Q: A histidine sits on a helix at the binding site of this target, a DUF982 domain-containing protein from unclassified Chelativorans. The binder is a nanobody, numbered sequentially along its chain.

Target: MYNPSAKTVLHSVFTGMQIGAWSEPVLIRIGGPGGATDNVDSALEAIQVLVHQWPVHGGALHAEALAICFDVVDGNPDIEAARAAFIAAAEEADILA

Starting nanobody: EVQLVESGGGLVQAGGFLRLSCELRGSIIRYYTVAWFRQAPGKEREFVAGMGIFPGYAEFVKGRFTISRDNAKSTVYLQMSSLKPEDTAIYFCARLDNLLVSSSSDDYDYWGRGTQVTVSS

Backbone model:
């Protein structure tokens, strides 16, 4: 939760799950076949997954998805392009549900 | 190996300024939040400022401190101005594997050794 002393703490993004929120969740399965699906609802969530939870390193589509999702978080309005890039990266990593 | 290295602390008179630096080694800094906490004797460690995708500041800062990041140098800077004796503390930097700043020290996984800031009246 965010800090109750919020007068000067800039948690500008406690609603940050909504930064770059796209039209429909992308469902991924990092745990592999038989694992639970996880929803990715925004460019910001996608960056978190691409950086800290991704099952493989590298790959052209992984790098491209990171770049586009960062652009959206930086204010680029093409949110659905970021969603498409994330889907392509998830397909490359064989984790699209 | 992840390592955080603070520098820039020292002794300064009230009303003065200092710039603290925190170099993050072993990680790509733009993928993390790097934040400053401080601890005065007999007190708990408290959040000062952090830089993730956006900067965040504790209330007591009130525009006196500015946080910035240089990705090429893998370094976060805390520019401190209008310093007061109550700012005297050991200042630590810490890393969080989340792009959103947190004021909770428990969320940070790696910590520097700290740098002393002493503000005389």
């Amino acid at each position: 939760m965010y800090n109750p002393s919020a007068k000067t703490v800039l948690h500008s993004v406690f609603t940050g799950m909504q930064i770059g929120a796209w039209s429909e969740p992308v469902l991924i399965r990092i745990g592999g076949p038989g694992g639970a699906t996880d929803n990715v609802d925004s460019a910001l969530e996608a960056i978190q997954v691409l950086v800290h939870q991704w099952p493989v390193h590298g790959g052209a589509l992984h790098a491209e998805a990171l770049a586009i999702c960062f652009d959206v978080v930086d204010g680029n309005p093409d949110i659905e392009a970021a969603r498409a890039a994330f889907i392509a990266a998830a397909e490359e990593a064989d984790i699209l549900a | 190996e992840v390592q955080l290295v603070e520098s820039g602390g020292g002794l300064v008179q009230a009303g003065g300024f200092l710039r603290l630096s925190c170099e993050l080694r072993g990680s790509i800094i733009r993928y993390y939040t790097v934040a400053w906490f401080r601890q005065a004797p007999g007190k708990e460690r408290e959040f000062v400022a952090g830089m993730g995708i956006f900067p965040g500041y504790a209330e007591f800062v009130k525009g006196r401190f500015t946080i910035s990041r240089d990705n090429a140098k893998s370094t976060v800077y805390l520019q401190m101005s209008s310093l007061k004796p109550e700012d005297t503390a050991i200042y630590f930097c810490a890393r969080l594997d989340n792009l959103l700043v947190s004021s909770s020290s428990d969320d940070y996984d790696y910590w520097g050794r700290g740098t002393q800031v002493t503000v005389s009246s």

How do they meet?

A: Every structure and binding effect here is a computed prediction, not a measurement. That histidine is target H52, which lies against binder Y32 and D97 and hydrogen-bonds to Y31 through a backbone contact. Y31, in CDR1, also rests on target V51 and F70. In CDR2, I53 meets target V73 and F54 meets I19. In CDR3, D97 makes a backbone hydrogen bond with target Q48, L99 covers L44 and I47, and L100 touches L44.

Q: Each mutant is compared with the template, the best design so far. What does Y31W do in CDR1?

A: The modelled interface deteriorates. Tyrosine lies on target V51 and F70, whereas tryptophan leaves the binder without a reliable placement. The larger ring may not fit there.

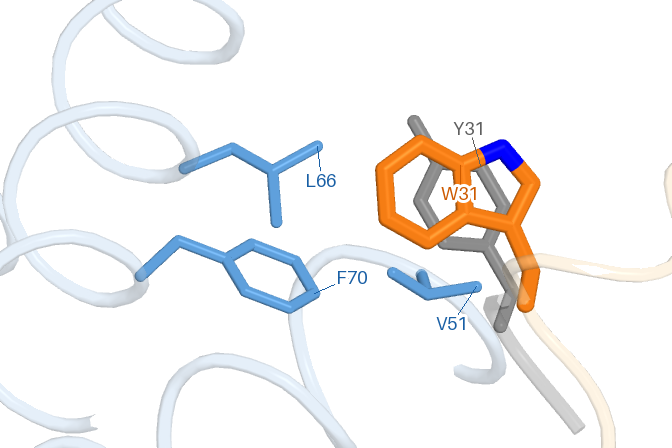
Y31W beside target V51, L66 and F70, with the old side chain gray, the new one orange and target residues blue. In every panel, a dashed line is a polar contact in that particular model; only those that persist from model to model count as bonds in the text.

Q: And Y31L?

A: The modelled interface deteriorates sharply, again with no dependable pose. Leucine is hydrophobic too, so the patch at target V51 and F70 seems to need tyrosine's particular size and flat shape.

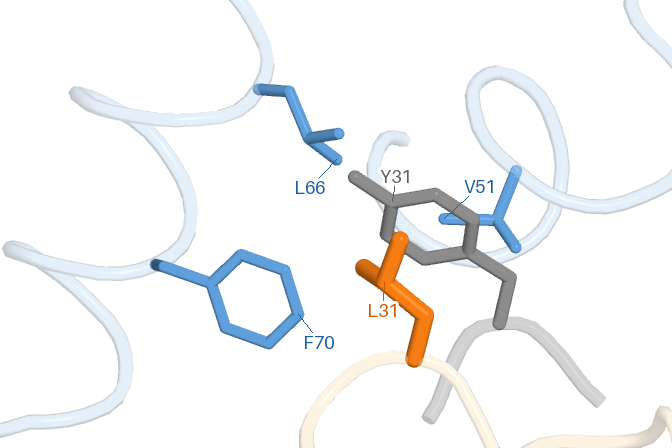
Y31L with target V51, L66 and F70.

Q: What about G56D in CDR2?

A: The modelled interface is about the same. Glycine only grazes target L10, and although the pose shifts, aspartate finds no lasting partner.

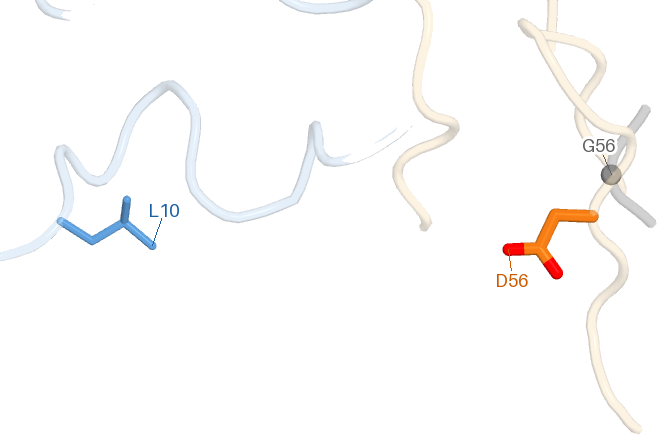
G56D near target L10.

Q: S102I, in CDR3?

A: This improves the modelled interface, and the mutant becomes the template. Serine brushes target H11, while isoleucine holds no steady contact. The binder repositions: I53 gains target L44 and L100 gains Q48, but L99 leaves L44 and I47. Any benefit is presumably indirect.

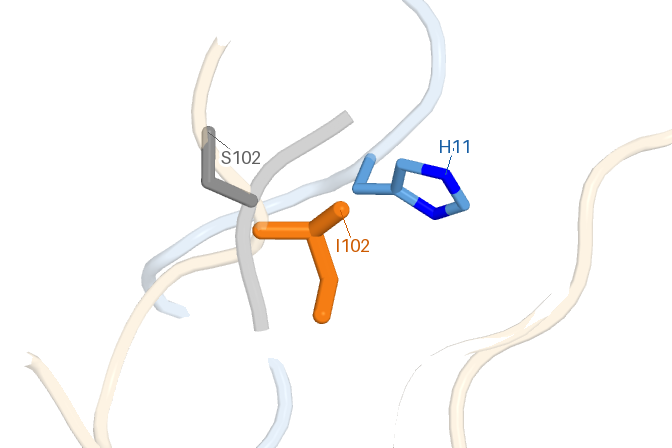
S102I near target H11, with the old binder laid onto the new pose.

Q: What happens with F54R + N98R + I102Y, across CDR2 and CDR3?

A: The modelled interface improves, so all three carry forward. R54 keeps phenylalanine's contact with target I19, adds F14 and hydrogen-bonds to the V73 backbone, suiting a long side chain with a polar tip. Position 98 trades glancing contact with target Q48 and H52 for packing on Y2, and Y102 settles on target T8 and V9. In the shifted pose, L99 regains L44 and I47 while L100 loses Q48. No single replacement can take the credit.

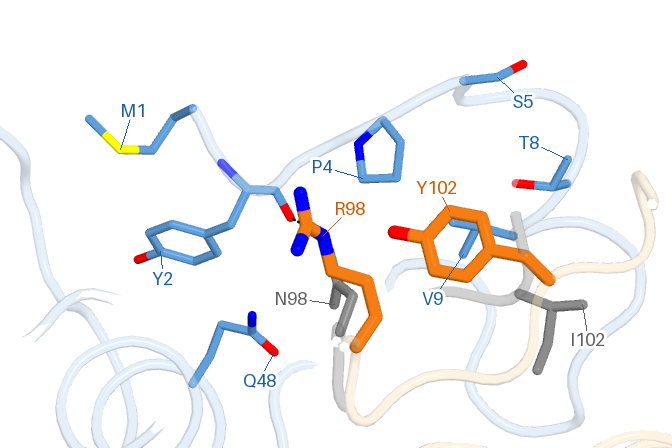
I102Y and N98R with target residues including Y2, T8, V9 and Q48.

Q: S103N, further along CDR3?

A: The modelled interface hardly changes. Serine skims target T8 and H11, and asparagine merely skims L10. The template stays.

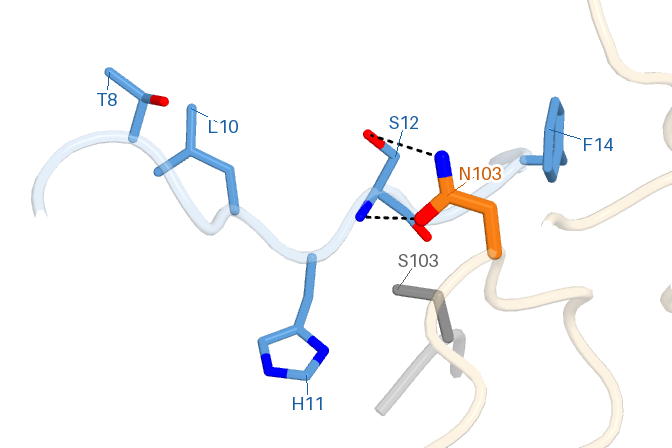
S103N near target T8, L10 and H11.

Q: Y32D + Y57R + L99A, one in each CDR?

A: Together they make the modelled interface deteriorate severely, and no pose is trustworthy. In the template, Y32 rests on target H52 and Y57 grazes H11. L99 packs against L44, I47 and Q48, with a backbone hydrogen bond to Q48. Lost packing is a plausible cause, but this mutant cannot apportion blame.

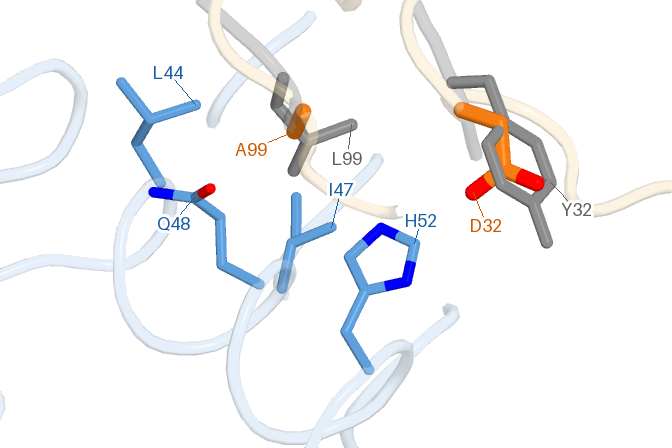
L99A and Y32D with target L44, I47, Q48 and H52.

Q: How does S103T fare?

A: It leaves the modelled interface roughly level. The pose moves, and serine's faint contacts with target T8 and H11 give way to nothing steady. This position appears peripheral.

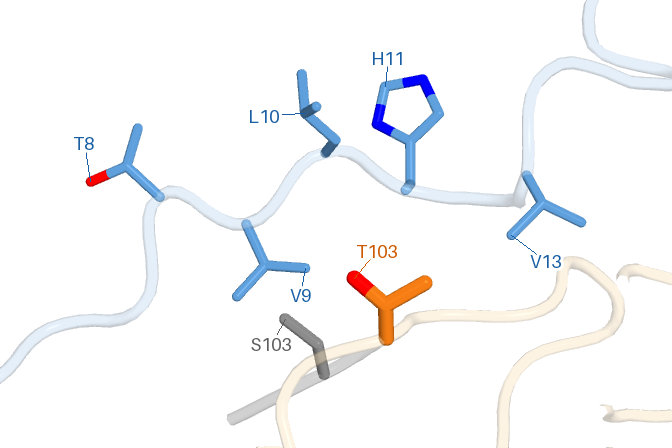
S103T near target T8, V9 and H11.

Q: R98P, in CDR3?

A: The modelled interface deteriorates markedly. Arginine's packing on target Y2 is gone, and proline scarcely reaches Q48. Its neighbours suffer too: D97 loses its backbone hydrogen bond with Q48, and L99 loses I47. Proline's rigid ring probably distorts the loop.

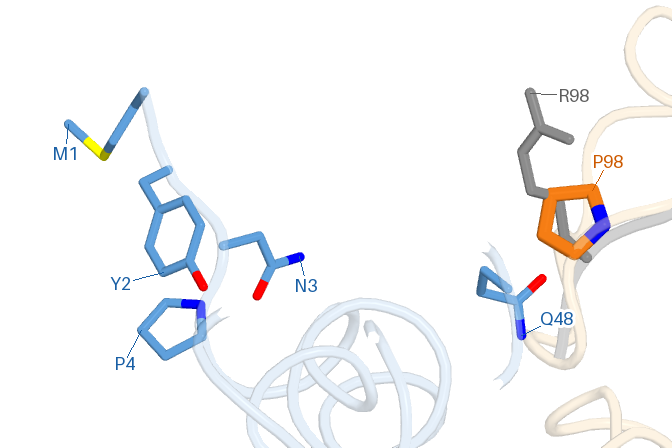
R98P with target Y2, P4 and Q48.

Q: What does L99A do alone?

A: It is enough to make the modelled interface deteriorate heavily. Leucine spans target L44, I47 and Q48; with alanine, the binder has no convincing pose. A methyl group is probably too short to cover that helical surface.

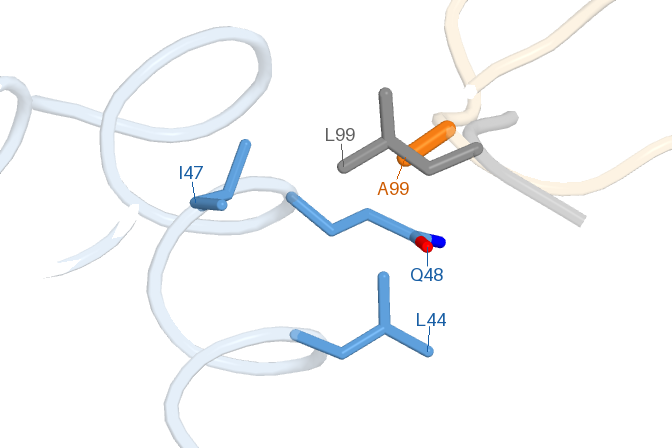
L99A with target L44, I47 and Q48.

Q: And Y31L on the current template?

A: The modelled interface deteriorates steeply. Tyrosine here reaches target L66 as well as V51 and F70, and with leucine the placement becomes uncertain. The gains elsewhere do not compensate.

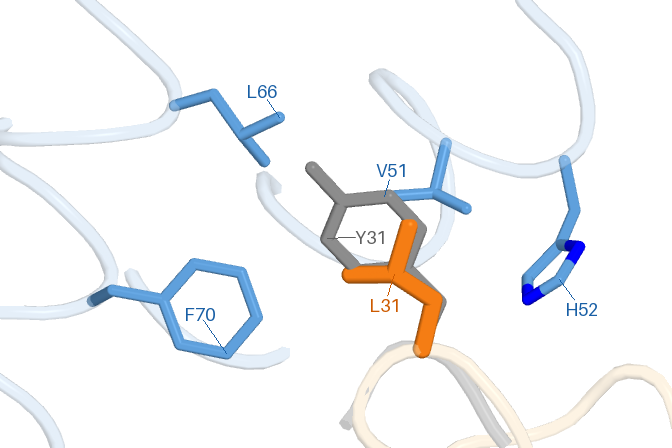
Y31L with target V51, H52, L66 and F70.

Q: L99E?

A: A large deterioration of the modelled interface follows, with no reliable pose. Glutamate is long enough, but it would put a charge against hydrophobic target L44 and I47, which is likely costly.

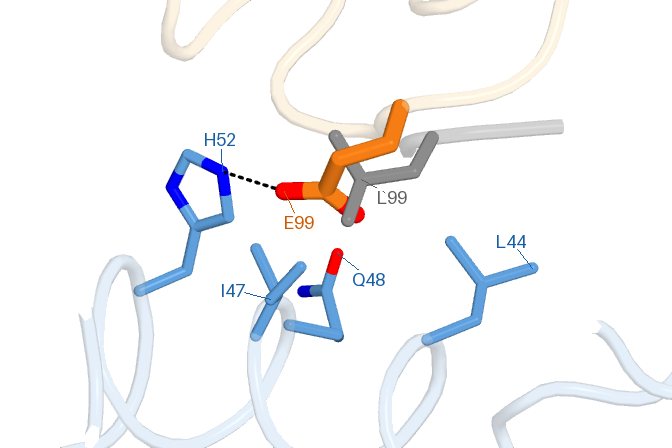
L99E with target L44, I47, Q48 and H52.

Q: P55G, in CDR2?

A: The modelled interface holds about steady. Neither proline nor glycine keeps contact with the target, and the added flexibility seems to matter little.

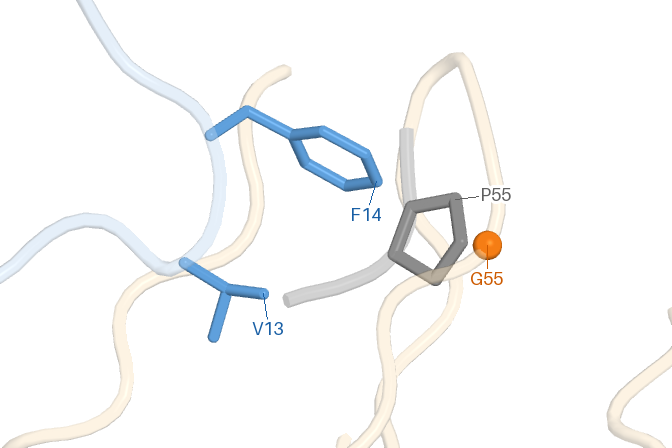
P55G near target V13 and F14.

Q: R30G + Y31L + S103I, in CDR1 and CDR3?

A: The modelled interface deteriorates greatly, and the pose is unresolved. In the template, R30 and Y31 both lean on target F70, while S103 is marginal. Y31L does comparable damage alone, so little can be said of the other replacements.

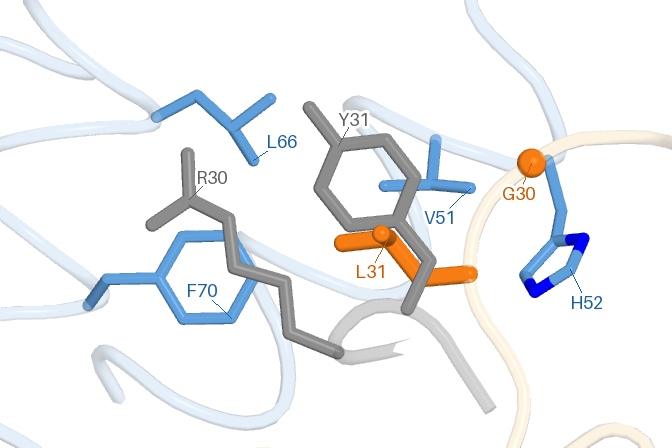
Y31L and R30G with target V51, H52, L66 and F70.

Q: R54D + L99H + S104N, in CDR2 and CDR3?

A: Here the modelled interface deteriorates drastically, leaving no credible pose. Aspartate lacks arginine's reach toward target F14, I19 and V73, and histidine is more polar than the leucine covering L44 and I47. Either could be responsible. S104 has no stable contact to lose.

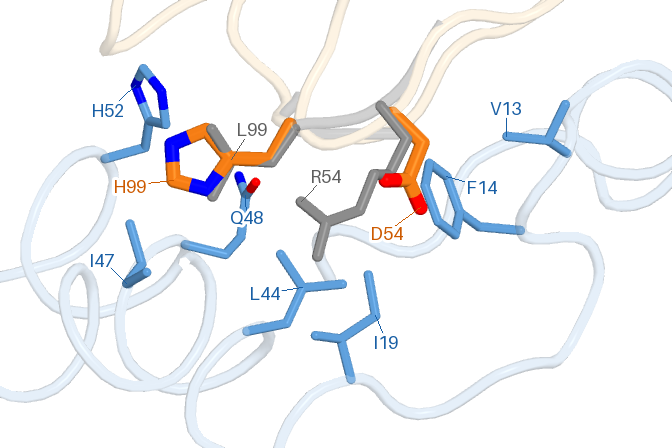
L99H and R54D with target residues including I19, L44 and I47, the mutant laid onto the template's pose.

Q: L100W, in CDR3?

A: The modelled interface improves, making this the template. Leucine touches target F14 and L44. With a shift in pose, tryptophan packs on G16, L44, E45 and Q48 and hydrogen-bonds to the M17 backbone. Its broad ring seems to bridge the target's loop and helix, while offering an NH donor that leucine's side chain lacks.

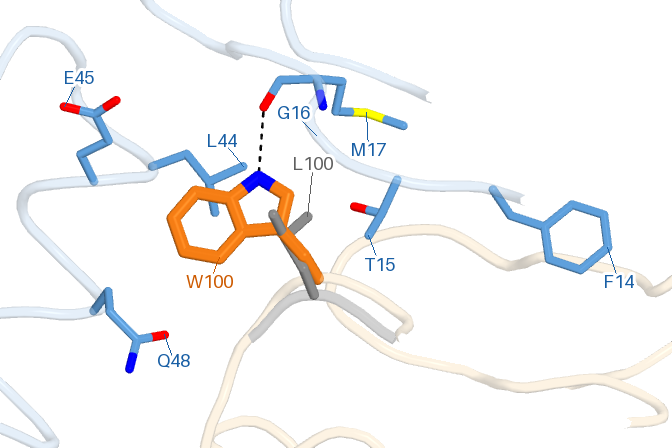
L100W with target G16, M17, L44, E45 and Q48.

Q: What does Y31L do with W100 present?

A: The modelled interface deteriorates sharply, though this time a pose can be read. Leucine keeps target V51, F70 and the backbone hydrogen bond with H52, but misses L66. The binder shifts: R54 loses target I19 and its bond to V73, and W100 packs on M17 but no longer hydrogen-bonds to it. Tyrosine may therefore help position the other loops.

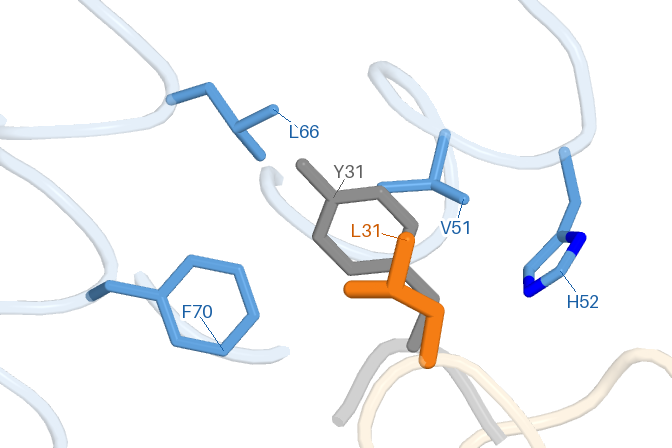
Y31L with target V51, H52, L66 and F70.

Q: R30Y + Y57W + L99N, across the CDRs?

A: The modelled interface deteriorates substantially, with no secure placement. In the template, R30 lies on target F70, Y57 grazes F14, and L99 covers L44, I47 and Q48. Putting polar asparagine at 99 is the likeliest cause, given L99A and L99E, but it is not isolated.

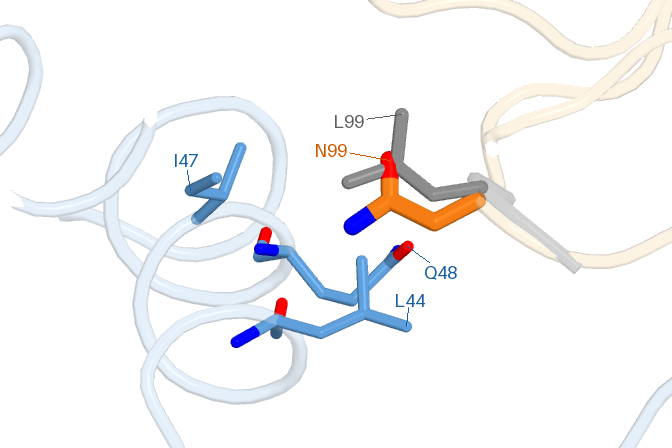
L99N with target L44, I47 and Q48, the mutant laid onto the template's pose.

Q: Which design is best overall?

A: The L100W template, which differs from the start by F54R + N98R + L100W + S102Y. Its modelled interface is much improved and confidently predicted.

Final nanobody: EVQLVESGGGLVQAGGFLRLSCELRGSIIRYYTVAWFRQAPGKEREFVAGMGIRPGYAEFVKGRFTISRDNAKSTVYLQMSSLKPEDTAIYFCARLDRLWVYSSSDDYDYWGRGTQVTVSS

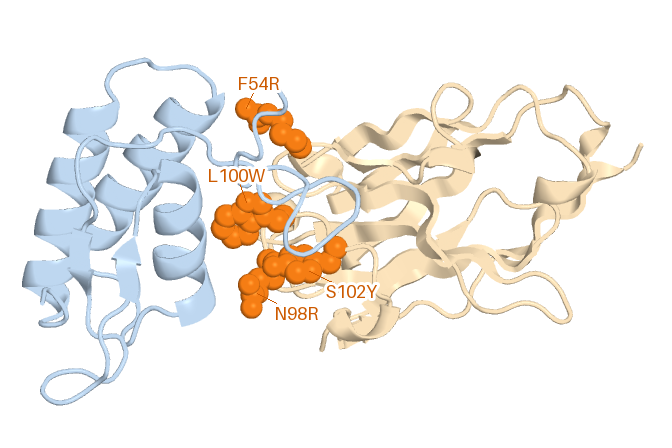
The final complex, target pale blue and binder pale orange, with side chains that differ from the start as orange spheres.

Q: What does this target want from a binder?

A: The predictions favor tyrosine at binder 31, against target V51, L66 and F70, and leucine at 99, against L44, I47 and Q48. At 100 they favor tryptophan, reaching from that helix to the M17 backbone. Around these, binder Y32 and D97 hold target H52, R30 meets F70, I53 meets L44 and V73, and framework F47 meets F14.

Arginine at 54 suits target M17, I19 and the V73 backbone, and Y102 ends up on H11, though neither is tested alone. Binder positions 55, 56 and 103 tolerate the single replacements tried without gaining from them. The predictions argue against leucine or tryptophan at 31, a small or charged side chain at 99, and proline at 98.